The target is an MbcA/ParS/Xre antitoxin family protein from Pseudoalteromonas.

Target sequence: MSDNVLDIAKLGQFCVKYFGNIENFNGWLDTPVLLFNGEPPRRYMNSIRGRELIKQAVNKLKYSHTA

Starting nanobody, numbered sequentially along its chain: QVQLVESGGGLVQPGGSLRLSCAASGSLSSISLMGWYRQAPGKQRELVAHIDSDGDTNYADSVKGRFTISRDNAKNTVYLQMNSLKPEDTAVYYCNEIPLYYDEDSGYLRSDRDSWGQGTQVTVSS

The predicted pose of the binder on its target:
Amino acid sequence: MSDNVLDIAKLGQFCVKYFGNIENFNGWLDTPVLLFNGEPPRRYMNSIRGRELIKQAVNKLKYSHTA
Amino acid sequence: QVQLVESGGGLVQPGGSLRLSCAASGSLSSISLMGWYRQAPGKQRELVAHIDSDGDTNYADSVKGRFTISRDNAKNTVYLQMNSLKPEDTAVYYCNEIPLYYDEDSGYLRSDRDSWGQGTQVTVSS
Repeated sequence: MSDNVLDIAKLGQFCVKYFGNIENFNGWLDTPVLLFNGEPPRRYMNSIRGRELIKQAVNKLKYSHTA
Repeated sequence: QVQLVESGGGLVQPGGSLRLSCAASGSLSSISLMGWYRQAPGKQRELVAHIDSDGDTNYADSVKGRFTISRDNAKNTVYLQMNSLKPEDTAVYYCNEIPLYYDEDSGYLRSDRDSWGQGTQVTVSS
């Protein structure tokens, strides 16, 4: 099992809390957002820096208290 | 595969406290989201709190500041400390585990089937 696979799963356990379920998080990952240059955040999941950006984006949702 | 058993429910007056426990028998996934949900009569089941395997938590707005979720990994047990209880907190409380993994072939986060306890009744009566 690659380190990348484990790191993505760890990102998932952090992020899914703020989306209610896995399906909502996967849906958000496929939705183009301005923070990612109008690209889906999923394109950023396979690098350490990309996962940091995803976590930062999700933390912004957490502060707004939106699902 | 994993069996979850809730305990600690009961009847309490408004303003009171209860501590719920969720004991796991069997192996918890190393990467999982544990949580408490509740369901009042005639209502849909709603999230109360989550805790992940790294200890990060999230709470429903209706319980923030009153409820605290915690886990003891050595005992495979998750707790919900409920303070300042209100009649609106009356419900059956369920513990659950959502194992998480990444499916490289699809590129999607996946879960095996969620595990749920049988529930414990909390009644807050004025």

Every structure and effect described here is a prediction, and none rests on measured binding.

We begin with L33Y/Y102I/L109H, which is predicted to weaken binding greatly. In the starting nanobody, Leu33 rests against target Lys17, Tyr102 covers target Val5, Ile8 and Met45, and Leu109 sits against target Ile8, Gly12 and Phe25. The variant cannot be placed reliably, so we have no new contacts to read. Shrinking the side chain at 102 and putting polar histidine on a hydrophobic surface could both be costly. We keep the starting design.

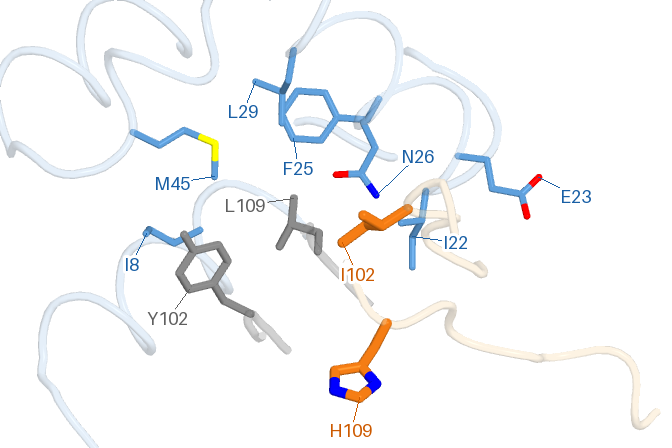
Y102I and L109H are overlaid on the earlier pose near target Ile8, Phe25 and Met45, with old side chains gray, new ones orange and target residues blue. Dashes in these pictures mark polar contacts in a single prediction; some don't hold up in repeat predictions, and the text doesn't count them.

L33I/T57Y/Y108R is predicted to strengthen binding. Where the binder's Leu33 reached only target Lys17, isoleucine also meets Gln13 and Val16, and the neighboring binder Ser32 gains a backbone hydrogen bond to Gln13. Position 57 stays at the fringe. Binder Arg108 keeps tyrosine's contact with target Asn26, but loses the hydrogen bond to Asp30 and brings a positive charge near Arg42. The closer fit around 33 is a plausible source of the gain, though it is not isolated. All three mutations carry forward.

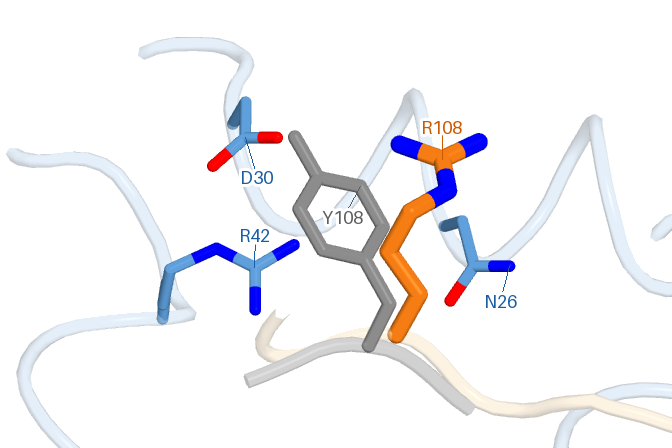
Y108R is shown with target Asn26, Asp30 and Arg42.

With S32F/D52L/G107S, computed binding goes down sharply, and no dependable pose emerges. Before the change, binder Asp52 forms a salt bridge with target Lys17, while the backbones of Ser32 and Gly107 hydrogen-bond to target Gln13 and Arg42. Leucine cannot pair with a charge, and the larger residues may disturb those backbone bonds. We discard the set.

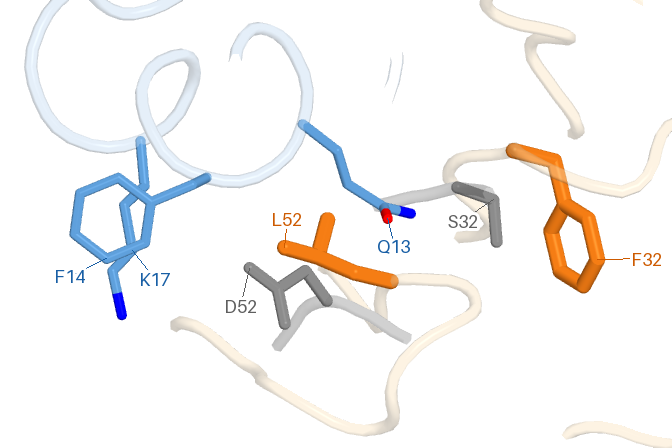
D52L and S32F appear beside target Gln13, Phe14 and Lys17.

N58D/P99A ranks better. Binder Asn58 hydrogen-bonded to the backbone of target Lys17 and leaned on Tyr18; aspartate trades these for a salt bridge with target Lys62. Position 99 has no lasting target contact as either residue, but binder Leu109 now reaches target Ile22. The charge pair may help, as may a CDR3 loop freed of a proline. Both mutations join the best design so far.

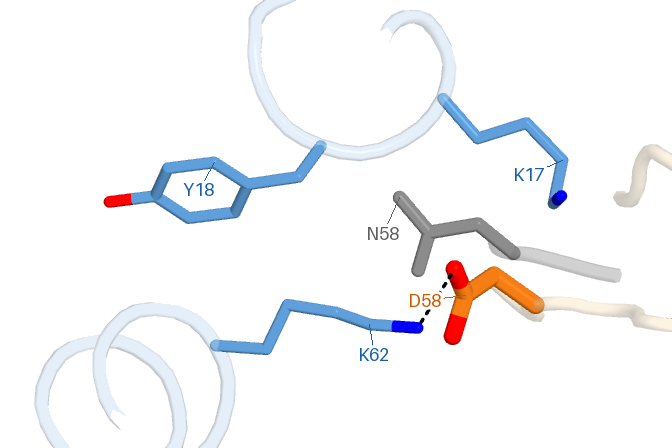
N58D is drawn with target Lys17, Tyr18 and Lys62.

D54E/D114T leaves computed binding about the same. Binder Asp54 pairs with target Lys10 and hydrogen-bonds to Gln13. The longer glutamate keeps the salt bridge and lies along the lysine, but gives up the hydrogen bond, apparently an even trade. Binder position 114 has no steady contact before or after. Neither mutation is kept.

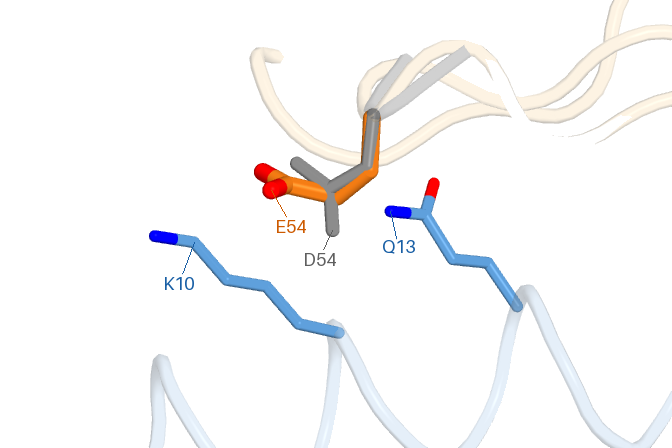
D54E is shown next to target Lys10 and Gln13.

L100I/D112E is predicted to diminish binding, and we set it aside. Binder Leu100 lies against target Gln13 and Ile22, and isoleucine adds Ala9 and Gly12. Position 112 stays off the interface. Elsewhere, binder Arg108 gains a salt bridge to target Asp30 but nears Arg42, Ile33 slips off target Val16 and Lys17, and Asp52 loses its salt bridge to Lys17. Those losses may outweigh the added contacts.

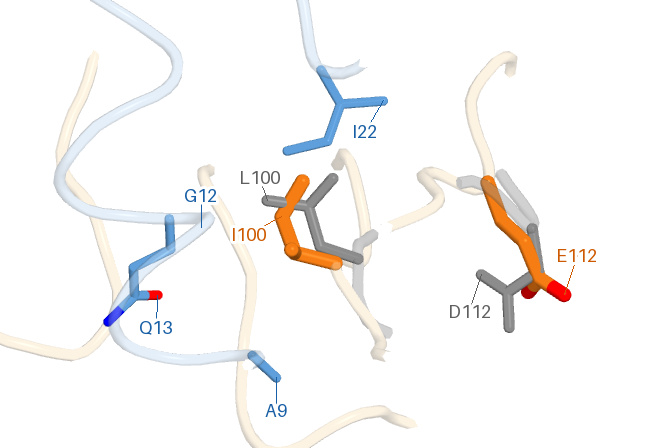
L100I and D112E are shown in a view that includes target Ala9, Gly12, Gln13 and Ile22.

For L28I/D54E, the ranking is essentially unchanged. Binder position 28, in CDR1, makes no sustained contact as leucine or isoleucine. Glu54 again holds target Lys10 while letting go of Gln13, which suggests that either acidic residue can serve here. The best design so far stays.

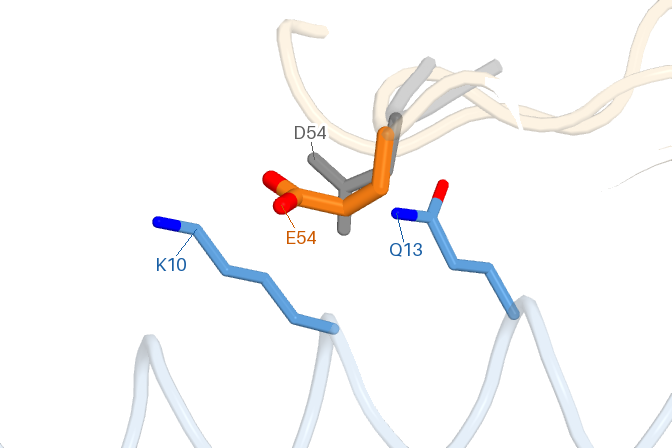
D54E is drawn alongside target Lys10 and Gln13.

D54E/L100I/D114T also ranks level and is not adopted. This time binder Glu54 only grazes target Lys10 and Gln13, and Thr114 remains out of contact. Ile100 again spreads onto target Ala9 and Gly12, and binder Ile33 again loses Val16 and Lys17, but the salt bridge from Asp52 survives. So isoleucine at 100 can be tolerated, and keeping that bridge may be what separates this variant from L100I/D112E.

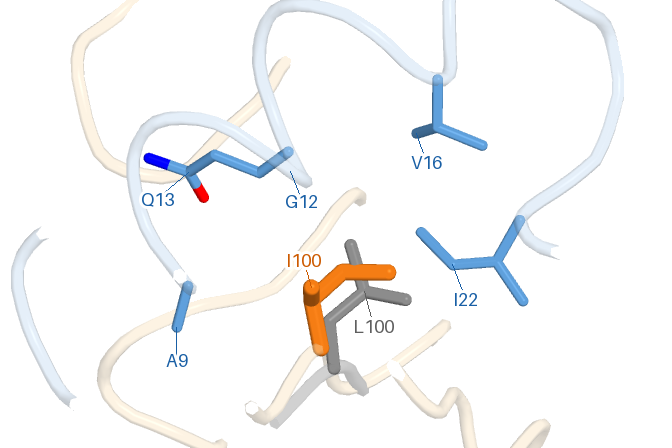
L100I is shown among target Ala9, Gly12, Gln13, Val16 and Ile22.

Computed binding goes down with D58V/E104D. Valine at binder position 58 nestles against target Lys17 and Tyr18, but cannot form aspartate's salt bridge with Lys62. At 104, the shorter acid still touches target Val5. The lost charge pair is the more visible explanation, although either mutation could contribute. We keep neither.

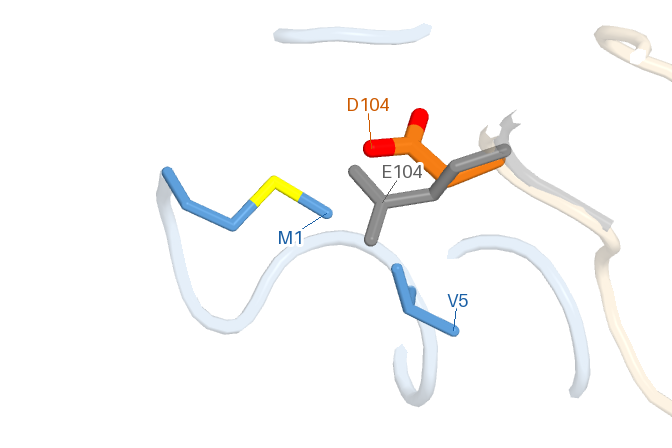
E104D appears with target Met1 and Val5.

H50A/D54N is predicted to weaken binding and is dropped too. Alanine at binder position 50 still touches target Lys17, as histidine did. Asn54 has roughly aspartate's shape without its charge; it loses the salt bridge to target Lys10 and only brushes Gln13. The bridge from binder Asp58 to target Lys62 also disappears. Less charge pairing with these lysines is a reasonable explanation.

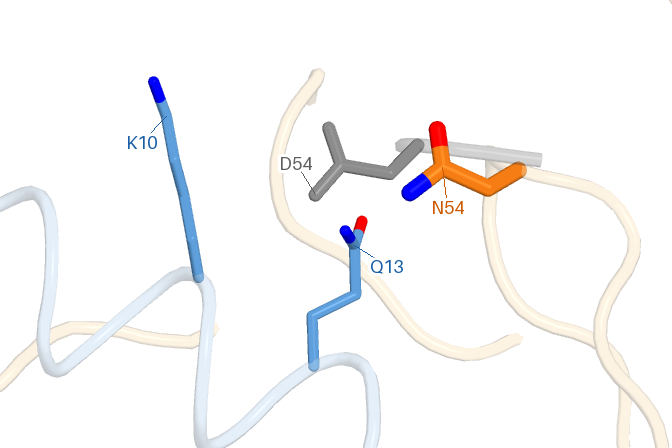
D54N is shown beside target Lys10 and Gln13.

L100F/R108M ranks worse, so we leave it behind. The ring at binder position 100 adds target Gly12 and Val16 to leucine's contacts, while binder Ile33 loses Val16 and Lys17 and Asp52 loses its salt bridge. Perhaps the ring crowds its neighbors. Met108 still meets target Asn26, but cannot make the salt bridge to target Glu23 that arginine shows in the best design so far.

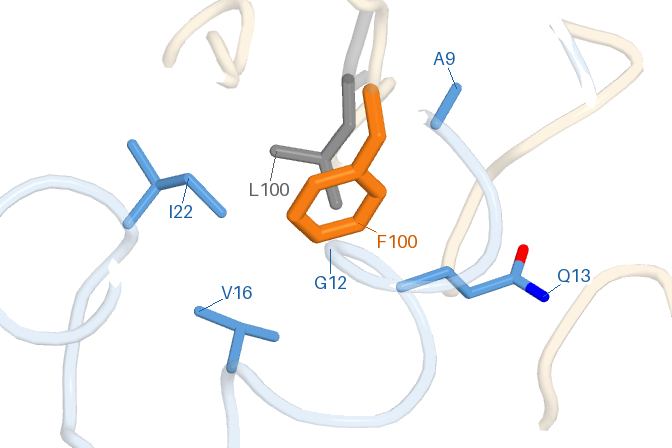
L100F is drawn with target Ala9, Gly12, Gln13, Val16 and Ile22.

I33L/D56P/E104D brings a large fall in computed binding and is rejected. Binder Leu33 gives up isoleucine's contacts with target Val16 and Lys17 and only skims Gln13. Pro56 loses aspartate's contact with target Phe14, while Asp104 stays on Val5. Hydrogen bonds to target Gln13 vanish from binder Ser32, Ser53 and Asp54. A poorer fit at 33, a proline constraining CDR2, or both could have loosened this network.

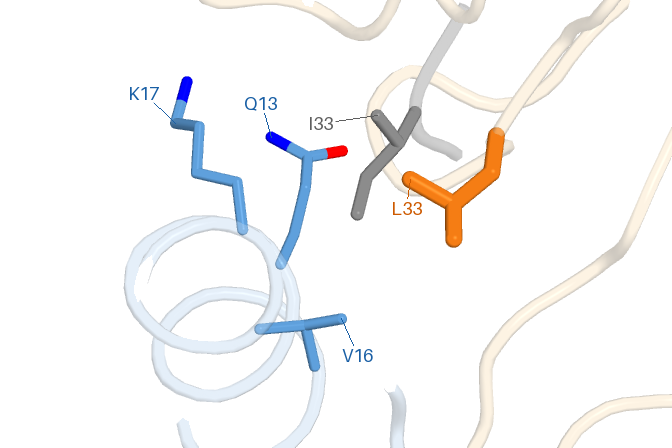
I33L is shown against target Gln13, Val16 and Lys17.

I31W/G107P/L109Y ranks far worse and is not kept. Tryptophan at binder position 31 retains target Ala9, Lys10 and Gln13 but loses Leu6. Pro107 preserves the backbone bond to target Arg42. Tyr109 leaves target Ile22, reaches Leu29 and Met45, and hydrogen-bonds to the backbone at Ile8 and Gly12. That looks attractive locally, yet binder Ser53 and Asp54 lose hydrogen bonds to target Gln13, and Asp56 leaves Phe14. The added bulk may shift the binder at the expense of CDR2.

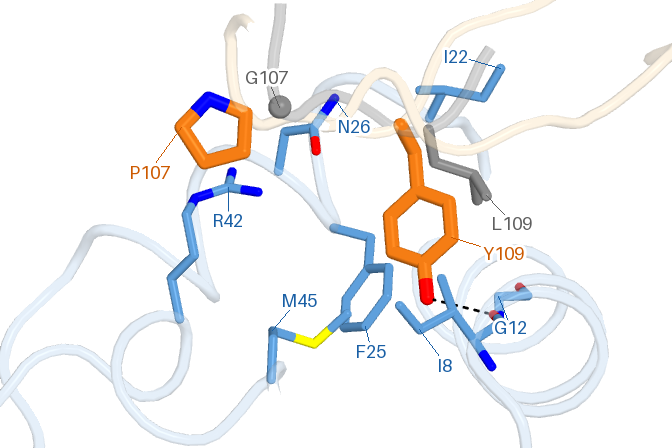
L109Y and G107P appear with target Ile8, Gly12, Ile22, Phe25, Asn26, Arg42 and Met45.

I31L/S32Y/S53Q is predicted to diminish binding severely, and we discard it. Binder Leu31 keeps target Leu6 and Lys10 but loses isoleucine's contacts with Ala9 and Gln13. Tyr32 retains its backbone bond to Gln13, whereas Gln53 hydrogen-bonds to that residue without serine's backbone bond. Binder His50 gains a hydrogen bond to target Lys17, but Asp52 loses its salt bridge there. The space around target Gln13 seems to suit the original compact residues.

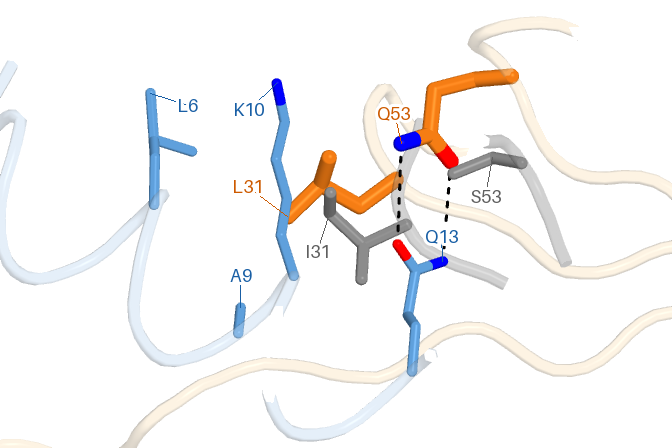
I31L and S53Q are shown with target Leu6, Ala9, Lys10 and Gln13.

With D58G/Y101W, computed binding goes down, and the best design so far stands. Glycine at binder position 58 loses the salt bridge to target Lys62 and offers nothing in its place. Position 101 only grazes target Ala9 with either ring, and binder Arg108 approaches the like-charged target Arg42. As with valine, removing the acid at 58 accompanies a decline, which supports a role for that bridge.

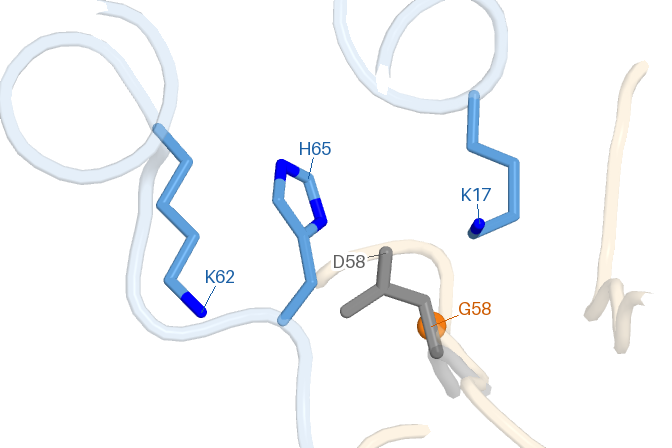
D58G is drawn near target Lys17, Lys62 and His65.

D54E/I98L/L100I makes little difference to the ranking and is not carried forward. Binder Leu98 settles against target Ile22, which isoleucine scarcely reached, while Ile100 exchanges Ile22 for Val16. Glu54 makes only glancing contact with target Lys10 and Gln13. Binder Asp58 loses target Lys62, and Leu109 loses Ile22. A gain at 98 could be masked by these losses, though the result also shows that losing these salt bridges is not always costly.

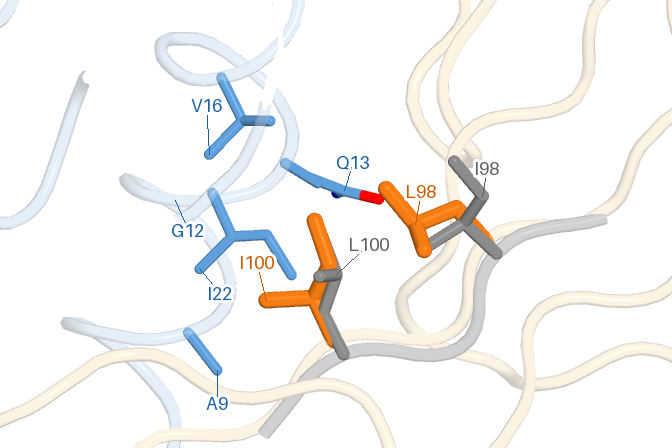
L100I and I98L appear with target Ala9, Gly12, Gln13, Val16 and Ile22.

L28I/I98L/Y102F is predicted to boost binding. Binder position 28 remains away from the target, and Leu98 again closes onto target Ile22. Phe102 covers the same target Val5, Ile8 and Met45 as tyrosine, without a hydroxyl that has no evident partner on this hydrophobic patch. Since L28I appeared earlier in a neutral variant, 98 and 102 are the likelier contributors. All three mutations enter the best design so far.

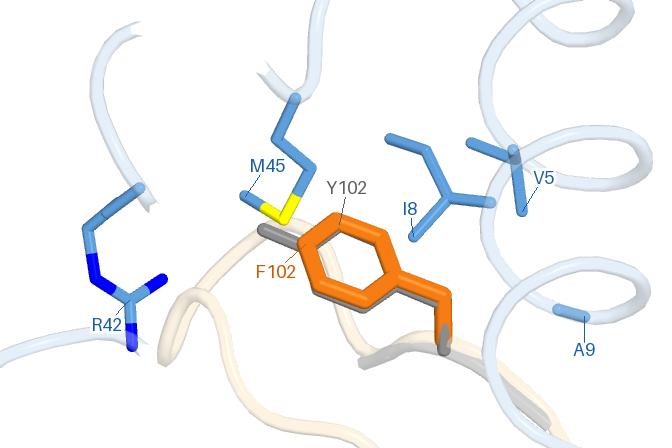
Y102F is shown with target Val5, Ile8, Ala9, Arg42 and Met45.

S32D/Y57T/F102Y ranks worse and is set aside. Binder Asp32 keeps the backbone bond to target Gln13, position 57 stays marginal to target Lys17, and Tyr102 touches the same residues as phenylalanine. The contacts do not explain the decline. It fits a preference for phenylalanine at 102, but the other mutations could equally be responsible.

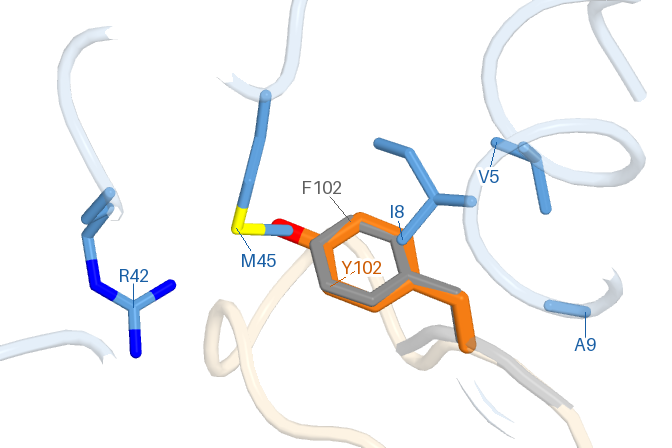
F102Y is drawn beside target Val5, Ile8, Ala9, Arg42 and Met45.

I33L/Y57T/R108Y is predicted to weaken binding greatly, so it is not kept. This undoes an earlier set of mutations. Binder Tyr108 regains target Asp30 and Arg42, and Thr57 has no lasting contact. Leu33, however, loses target Lys17 and only brushes Gln13 and Val16. Binder Ser32 and Asp54 lose their hydrogen bonds to Gln13, and Asp52 its salt bridge to Lys17. Both returns to leucine at 33 disrupt this region, suggesting that isoleucine's branching near the backbone helps seat it.

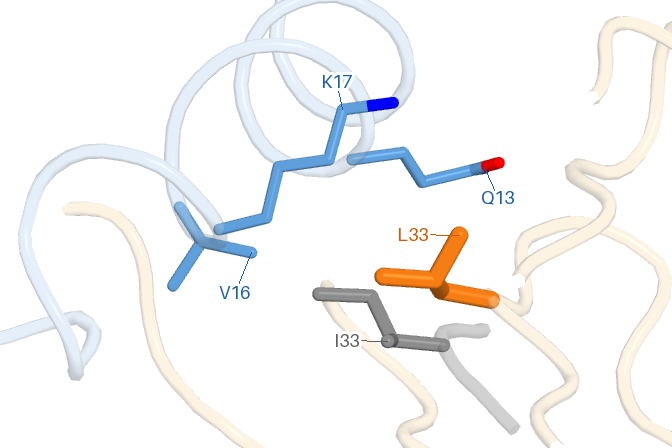
I33L is shown with target Gln13, Val16 and Lys17.

The best design overall is therefore the one reached with L28I/I98L/Y102F, which also carries L33I/T57Y/Y108R and N58D/P99A. It ranks far better than the starting nanobody, and its interface is predicted with confidence.

Final sequence: QVQLVESGGGLVQPGGSLRLSCAASGSISSISIMGWYRQAPGKQRELVAHIDSDGDYDYADSVKGRFTISRDNAKNTVYLQMNSLKPEDTAVYYCNELALYFDEDSGRLRSDRDSWGQGTQVTVSS

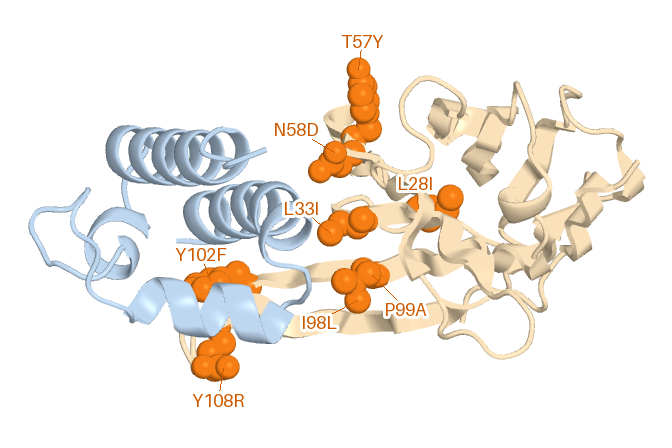
The whole final complex shows the target in pale blue, the binder in pale orange and side chains that differ from the start as orange spheres.

So what does this target want? The predictions favor a close fit around its Gln13, with isoleucines at binder positions 31 and 33 and small serines at 32 and 53 whose backbones hydrogen-bond to it. They favor acidic CDR2 residues facing its lysines: Asp52 and Asp56 at Lys17, aspartate or glutamate at 54 near Lys10, and probably Asp58, although its bridge to Lys62 is absent from the final model.

From CDR3, the predictions favor hydrophobic side chains of the right size: leucines at 98, 100 and 109 around target Ile22, and phenylalanine at 102 over target Val5, Ile8 and Met45. Backbone bonds from binder 107 and 109 to target Arg42 and Asn26 complete that side.

Mostly on the evidence of combined mutations, the predictions argue against neutralizing the CDR2 acids, returning to leucine at 33, or placing large rings at 31, 32, 100 or 109. Above all, they disfavor extra contacts that come at the cost of the binder's hold on target Gln13 and Lys17.